The target was a bacterial NADPH-dependent F420 reductase, possibly a single domain of the full protein. The binding site comprised an exposed β-strand and the helices and loops around it. An 83-residue minibinder was varied against this site.

Target sequence: MQSWLPEARVVKTLNQVGAEIMADTSGFPVPPVQFMASNDDKAKQVVAALLTDLGFDPLDAGDLTKARLLEPFALTWINQALMQGKGRDWAFGAMSRAGQ

Starting binder sequence: MKKIELENIKAEDLKEVFKKILEDVEKEIEEMIKNGEEGVKNYEDILLEINVYFEFPDFEDDEEVEFKAIFEYGIFNTKSIFN

Modelled complex:
Amino acid sequence: MQSWLPEARVVKTLNQVGAEIMADTSGFPVPPVQFMASNDDKAKQVVAALLTDLGFDPLDAGDLTKARLLEPFALTWINQALMQGKGRDWAFGAMSRAGQ
Amino acid sequence: MKKIELENIKAEDLKEVFKKILEDVEKEIEEMIKNGEEGVKNYEDILLEINVYFEFPDFEDDEEVEFKAIFEYGIFNTKSIFN
């Protein structure tokens, strides 16, 4: 029997770039990063597929306690875009060293 | 803060929701600028905050996963964020 009310299983994501990029990720040379924090690995798998289809690079940040890391990360984007004058048309990418 | 709830959406639906939110907010900001509202001179004075949550019920292996996507959004003056 499927349970209708477990506790809502929350995935925290989609707060790490400006809203314009969330609506349109075209034109980036690599997919922008989107971290996910959640206590539910299956839920993170579902959300990762959605993020990939949106054009992001989904990265698993761990359990929901890691959401505290994502909030200041979002503020970093805001600071560079709005306070430091970089504008809204950029995003973070994750680069791995090749061949190592 | 405004709220939108949708069930079992796909990536294309997410893009459309973000586009609709942007359109709604841009119209609001344009009106504020047009009316000369204090503290709003251009788009850089405004932060659009969107919080997205995905709620999942208990699910069984090998079943189609159902979920709810909840969008909460509003606009804020950027100067109030760091002061």
């Amino acid at each position: 029997m499927q349970s209708w009310l477990p506790e809502a299983r929350v995935v925290k994501t989609l707060n790490q770039v400006g809203a314009e990029i969330m609506a349109d990720t075209s034109g980036f040379p690599v997919p922008p990063v989107q971290f996910m924090a959640s206590n539910d690995d299956k839920a993170k798998q579902v959300v990762a597929a959605l993020l990939t289809d949106l054009g992001f690079d989904p990265l698993d940040a761990g359990d929901l306690t890691k959401a505290r890391l994502l909030e200041p990360f979002a503020l970093t984007w805001i600071n560079q875009a709005l306070m430091q004058g970089k504008g809204r048309d950029w995003a973070f990418g994750a680069m791995s060293r090749a061949g190592q | 803060m405004k709220k939108i709830e949708l069930e079992n959406i796909k990536a294309e639906d997410l893009k459309e929701v973000f586009k609709k939110i942007l359109e709604d907010v841009e119209k609001e900001i344009e009106e504020m600028i047009k009316n000369g509202e204090e503290g709003v001179k251009n788009y850089e004075d405004i932060l659009l905050e969107i919080n997205v949550y995905f709620e999942f019920p208990d699910f069984e292996d090998d079943e189609e996963v159902e979920f709810k996507a909840i969008f909460e959004y509003g606009i804020f003056n950027t100067k109030s964020i760091f002061n």

In the starting model, the binder's second strand paired with the target strand through backbone hydrogen bonds from Phe54 to target Val11 and from Phe56 to target Arg9. The binder's first helix lay against target Leu14, Ala19 to Ala23 and Leu54, and its second helix met target Asn79, Leu82 and Met83.

All structures and binding outcomes here were computed, and none was measured. Every substitution was made in the binder, on the best design so far (the current lead), and judged against that design.

## Variant 1

In this binder, p.Leu47Val+p.Glu49Lys+p.Ile81Leu was predicted to boost binding. On the second strand, Val47 kept leucine's contact with target Ile78 and added target Leu82. Glu49 had lacked a steady partner, whereas Lys49 formed a salt bridge with target Glu71. In the second helix, Leu81 settled against target Leu75, which isoleucine had only grazed. Charge pairing and closer nonpolar packing may both have helped, although binder Tyr43 lost its hydrogen bond to target Glu20. All three substitutions were carried forward.

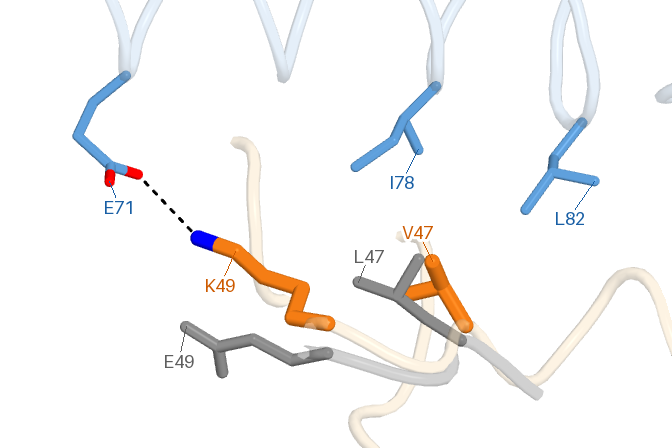
Substitutions p.Leu47Val+p.Glu49Lys with target Glu71, Ile78 and Leu82, with old side chains in gray, new ones in orange and target residues in blue. These views use one predicted model apiece and draw its polar contacts as dashes; the text counts only contacts that most of the models share.

## Variant 2

The combination p.Leu22Tyr+p.Tyr43Phe+p.Ile50Leu left a weaker predicted binder. Tyr22 met target Ala19 and Glu20 as leucine had, and Leu50 gained contact with target Met22. Loop residue 43, however, lost its backbone hydrogen bond to target Arg88 and all steady contact, while binder Phe82 left target Ile78. These losses may have outweighed the gains, and the lead was retained.

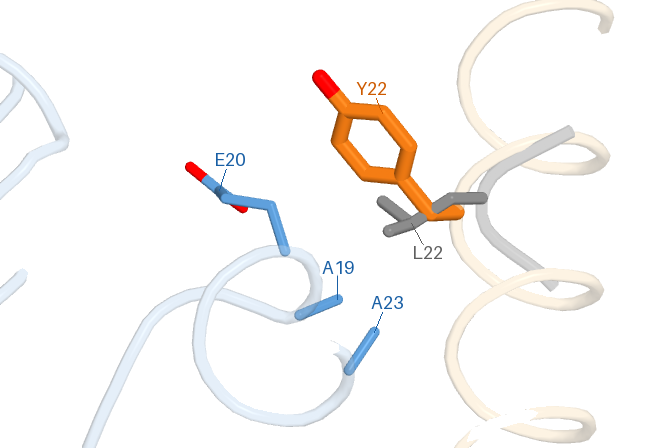
Substitution p.Leu22Tyr with target Ala19, Glu20 and Ala23.

## Variant 3

According to the prediction, the p.Leu14Ile+p.Val65Pro variant bound the target better than the current lead. In the first helix, Ile14 kept the contact with target Leu54 and added target Leu50. In a loop, Pro65 kept target Val46 and added target Lys42, to which binder Asp61 gained a backbone hydrogen bond. Isoleucine may have fitted the leucine patch better and proline may have stiffened the loop, but their effects were not separated. This variant became the lead.

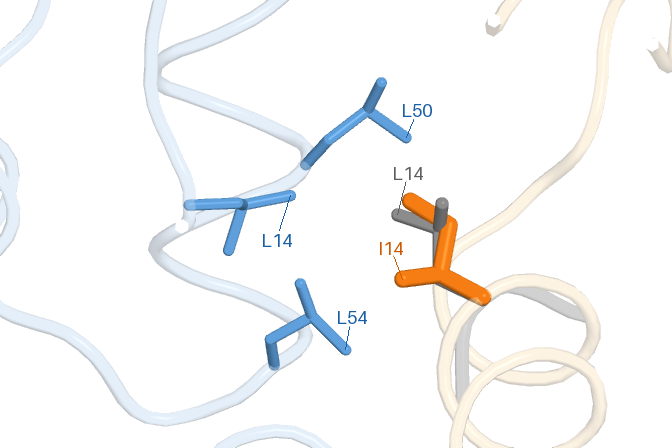
Substitution p.Leu14Ile with target Leu14, Leu50 and Leu54.

## Variant 4

It appeared from the model that p.Ile14Leu+p.Lys49Glu+p.Ala69Met left affinity much lower. Binder Leu14 still reached target Leu50 and Leu54, but Glu49 lost the salt bridge to target Glu71, replacing an attractive charge with a like one. Met69, on the third strand, only brushed target Leu14 and Leu50, and binder Phe67 lost target Leu50. The charge reversal was a plausible cause, as was crowding by the larger methionine. None of the three was kept.

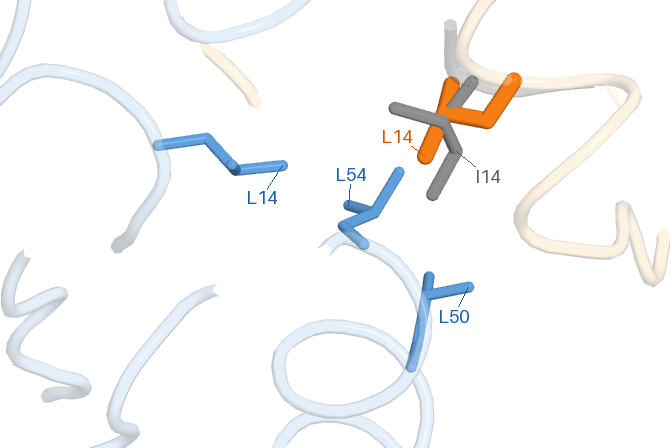
Substitution p.Ile14Leu with target Leu14, Leu50 and Leu54.

## Variant 5

With p.Phe59Leu, predicted affinity roughly matched that of the current lead. This loop residue extended its contacts from target Lys42 alone to target Arg9, Asp40 and Ala43 as well, while binder Phe56 lost target Val11. The wider contact brought no net benefit, and Phe59 was retained.

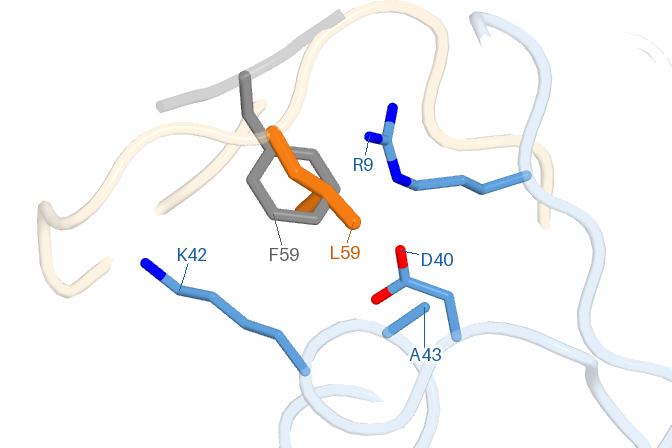
Substitution p.Phe59Leu with target Arg9, Asp40, Lys42 and Ala43.

## Variant 6

In this binder, p.Pro57Ala did not appreciably alter predicted binding. Both residues only skimmed target Arg9 from the loop after the second strand, suggesting that the interface did not depend on the proline ring. The lead was unchanged.

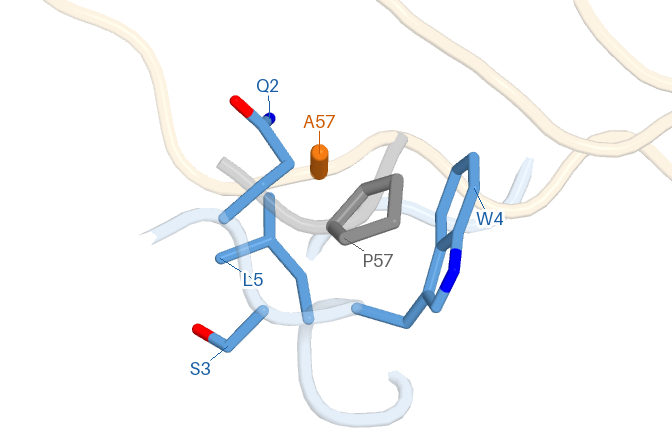
Substitution p.Pro57Ala with target Gln2, Ser3, Trp4 and Leu5.

## Variant 7

The pair p.Lys49Arg+p.Phe56Leu left the design a weaker binder in the model. Arg49 preserved the salt bridge to target Glu71 and added contact with target Ile78. Leu56 kept target Ala43 and Val46 but lost target Val11 and Val47, along with the backbone hydrogen bond to target Arg9. The smaller side chain probably underfilled the space between the target's strand and helix. Neither substitution was adopted.

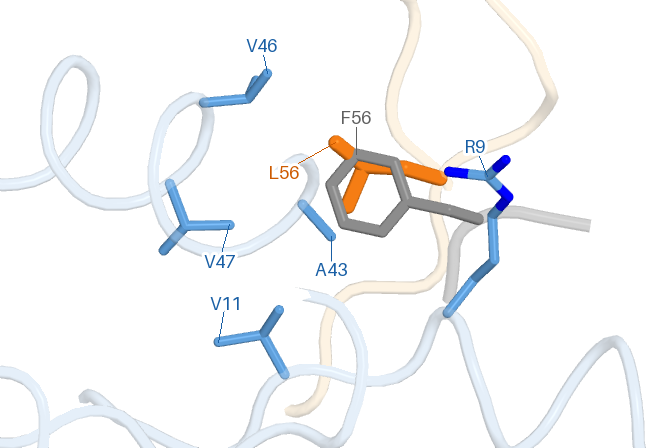
Substitution p.Phe56Leu with target Arg9, Val11, Ala43, Val46 and Val47.

## Variant 8

The p.Phe18Leu variant was predicted to bind about as well as the current lead. In the first helix, Leu18 kept target Met22 and Ala23 but no longer reached target Leu14. Binder Leu48 and Ile50 both gained contact with target Ala19, and Ile50 with target Met22, which may have compensated. Phe18 stayed in the lead.

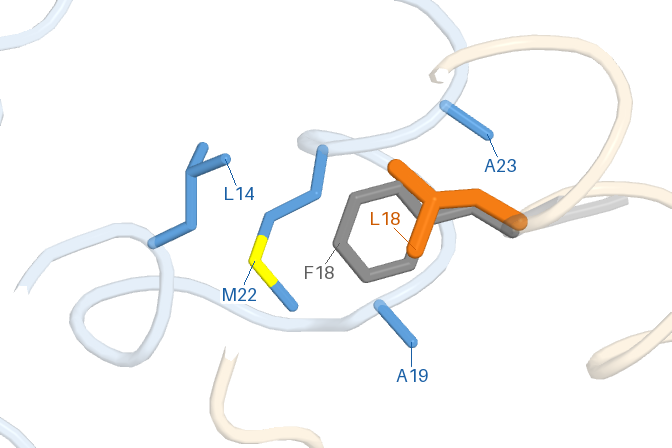
Substitution p.Phe18Leu with target Leu14, Ala19, Met22 and Ala23.

## Variant 9

It seemed that p.Phe18Pro+p.Lys19Arg+p.Phe82Leu left predicted affinity lower. Pro18 exchanged target Leu14 for target Ala19, and Arg19 gained a hydrogen bond to the backbone of target Ala23. Leu82 retained only target Met83, losing target Leu75, Ile78 and Asn79, and binder Thr78 and Leu81 also lost contacts. Poorer packing of the second helix was a likely contributor, although proline, which lacks a backbone NH, could also have strained the first. The variant was discarded.

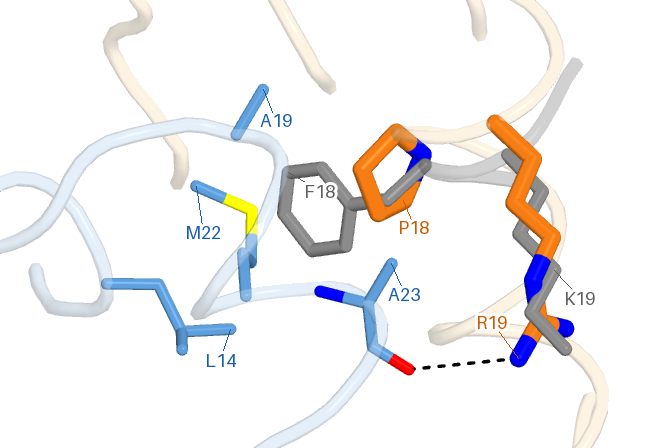
Substitutions p.Phe18Pro+p.Lys19Arg with target Leu14, Ala19, Met22 and Ala23.

## Variant 10

With p.Phe56Leu alone, predicted affinity fell far below that of the current lead. The backbone hydrogen bond to target Arg9 survived this time, but the side chain again lost target Val11 and Val47, and binder Asp61 lost its bond to target Lys42. Strand pairing therefore seemed insufficient without the aromatic ring filling the adjacent hydrophobic space. The milder decline in variant 7 hinted that Arg49 had offset part of the cost. Phe56 was retained.

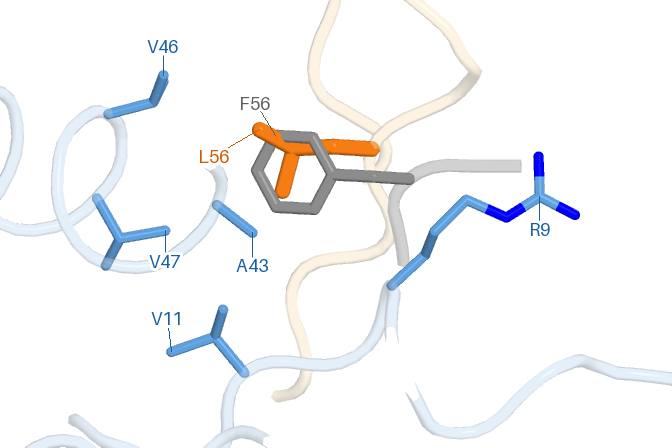
Substitution p.Phe56Leu with target Arg9, Val11, Ala43, Val46 and Val47.

## Variant 11

In this binder, p.Ala11Pro+p.Pro65Val+p.Phe67Ser reduced predicted binding. Pro11, in the first helix, added target Leu50 to the existing contacts with target Asp53 and Leu54. Val65 lost hold of target Lys42 and Val46, and Ser67 lost target Val46 and Leu50. Valine had reached target Val46 in the starting design, so the small, polar serine may have loosened the whole loop. The lead stood.

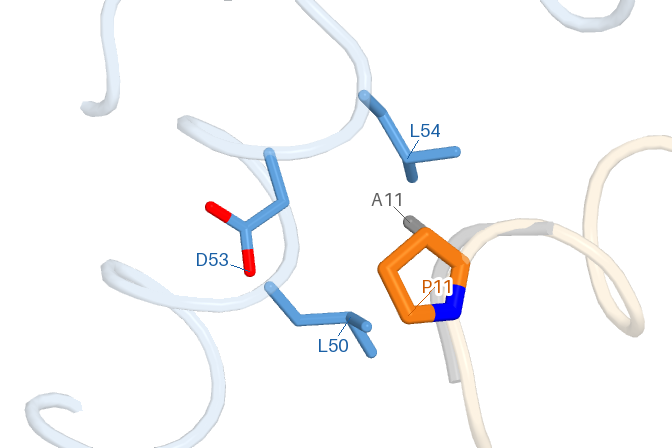
Substitution p.Ala11Pro with target Leu50, Asp53 and Leu54.

## Variant 12

The pair p.Lys10Phe+p.Lys19Arg left a binder predicted to be about equally good. Before and after, loop residue 10 only grazed target Leu50 and helix residue 19 only grazed target Ala23. Both seemed too peripheral for their chemistry to matter much, and neither change was kept.

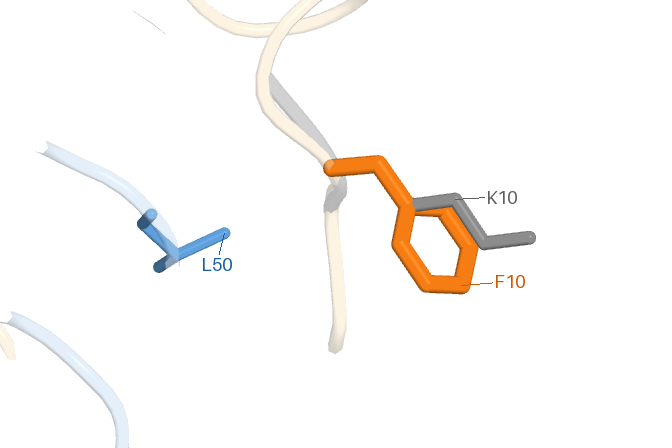
Substitution p.Lys10Phe with target Leu50.

## Variant 13

According to the prediction, the p.Asn51Ser variant bound much as the current lead did. On the second strand, asparagine lay marginally against target Asn15 and Glu71, and serine marginally against target Thr13, Leu14 and Asn15. Neither small polar residue appeared to anchor the strand. Extra packing by binder residues 48 to 50 brought no evident gain, and Asn51 was retained.

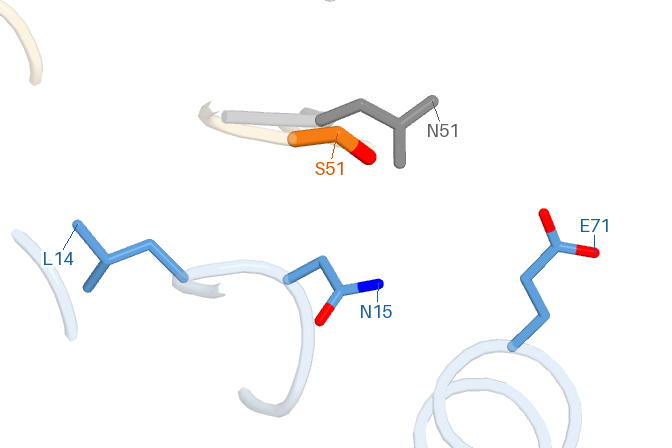
Substitution p.Asn51Ser with target Leu14, Asn15 and Glu71.

## Variant 14

It appeared that p.Phe54Tyr+p.Phe56Leu left modelled affinity far lower. Both positions kept their backbone hydrogen bonds to the target strand. Tyr54 retained target Thr13, Val47 and Leu50 but lost target Leu14, and Leu56 once more lost target Val11 and Val47. Because p.Phe56Leu alone had produced a large decline, any cost of adding a hydroxyl to this mostly nonpolar patch remained unresolved. Both phenylalanines were kept.

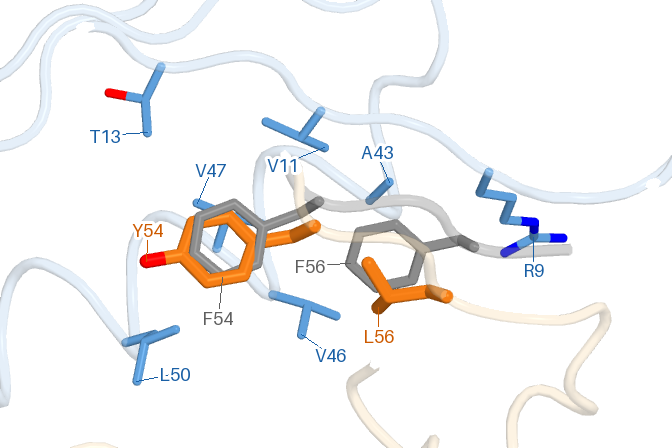
Substitutions p.Phe54Tyr+p.Phe56Leu with target Arg9, Val11, Thr13, Ala43, Val46, Val47 and Leu50.

## Variant 15

With p.Tyr53Arg, predicted affinity increased relative to the current lead. On the pairing strand, tyrosine had rested against target Val10 and Lys12, whereas arginine touched only Val10 and formed no salt bridge. The contacts did not explain the improvement. Arg53 was carried forward.

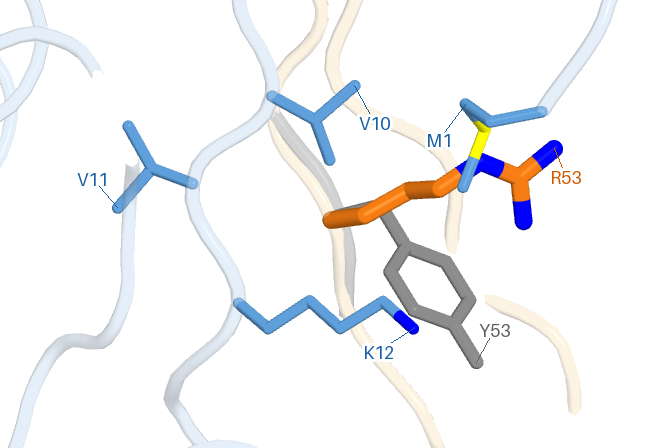
Substitution p.Tyr53Arg with target Met1, Val10, Val11 and Lys12.

## Variant 16

In this binder, p.Ile9Pro made little difference to predicted binding. Either residue, in the loop before the first helix, made only glancing contact with target Leu50. Binder Val52 lost its backbone hydrogen bond to target Thr13, and binder Phe54 traded target Leu50 for target Val11, apparently without net cost. Ile9 was retained.

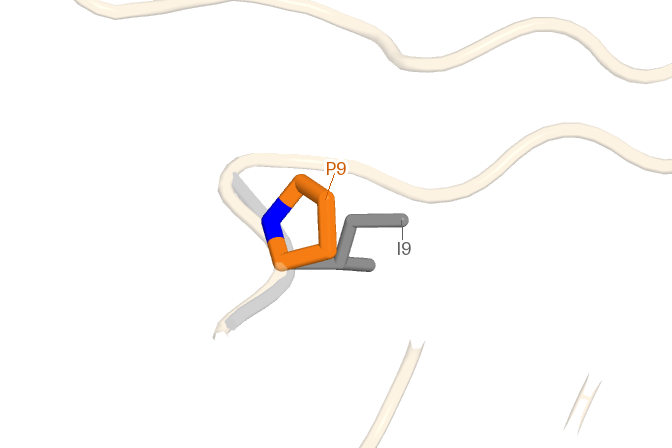
Substitution p.Ile9Pro, with no target residue close enough to be drawn.

## Variant 17

The combination p.Ile9Pro+p.Leu22Ile+p.Pro57Ile left a comparable predicted binder. Pro9 remained peripheral, Ile22 reproduced leucine's contacts with target Ala19 and Glu20, and Ile57 lost proline's faint contact with target Arg9. A conservative exchange and two changes at the rim seemed to be tolerated, but none was adopted.

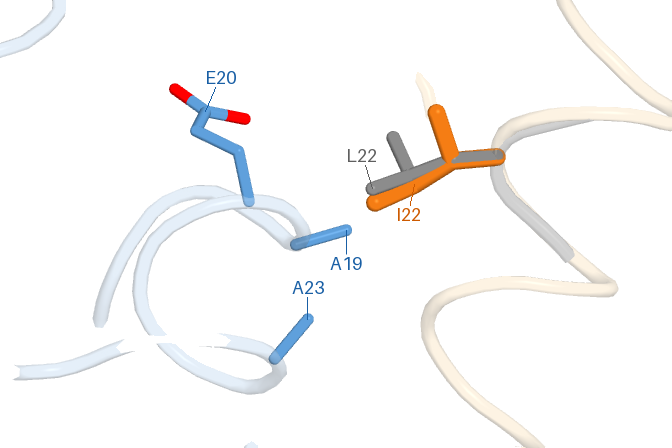
Substitution p.Leu22Ile with target Ala19, Glu20 and Ala23.

## Final design

The best design was variant 15, which carried p.Leu14Ile+p.Leu47Val+p.Glu49Lys+p.Tyr53Arg+p.Val65Pro+p.Ile81Leu relative to the start. It was predicted to bind far better than the starting design, and its interface was modelled with confidence.

Final binder sequence: MKKIELENIKAEDIKEVFKKILEDVEKEIEEMIKNGEEGVKNYEDIVLKINVRFEFPDFEDDEEPEFKAIFEYGIFNTKSLFN

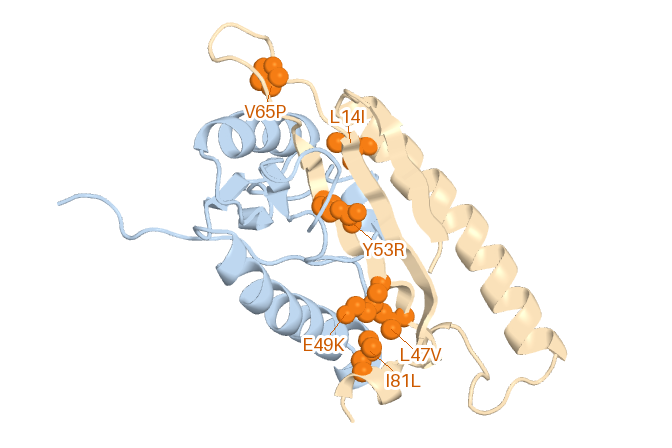
The whole final complex, with the target in pale blue, the binder in pale orange and side chains that differ from the start as orange spheres.

## What the predictions favored

The predictions favored a binder strand paired with target Arg9, Val11 and Thr13 and supported by hydrophobic side chains. The clearest requirement was Phe56, against target Val11, Ala43, Val46 and Val47, since every variant with leucine there fared worse. Beside it, Phe54 covered target Leu14, Val47 and Leu50. Arg53 was preferred to tyrosine, for reasons the contacts did not reveal.

Evidence from combined substitutions also favored a positive charge at binder position 49, opposite target Glu71. It supported nonpolar Ile14, Pro65 and Phe67 along the target helix bearing Val46, Leu50 and Leu54, and Val47, Leu81 and Phe82 against the target helix spanning Leu75 to Met83. Binder position 18 accepted phenylalanine or leucine, and the changes tried at positions 9, 10, 51, 57 and 59 made little difference.

The predictions argued most firmly against shrinking binder Phe56. Less directly, they argued against an acidic residue at binder position 49, smaller side chains at 67 and 82, and proline at 18 in the first helix.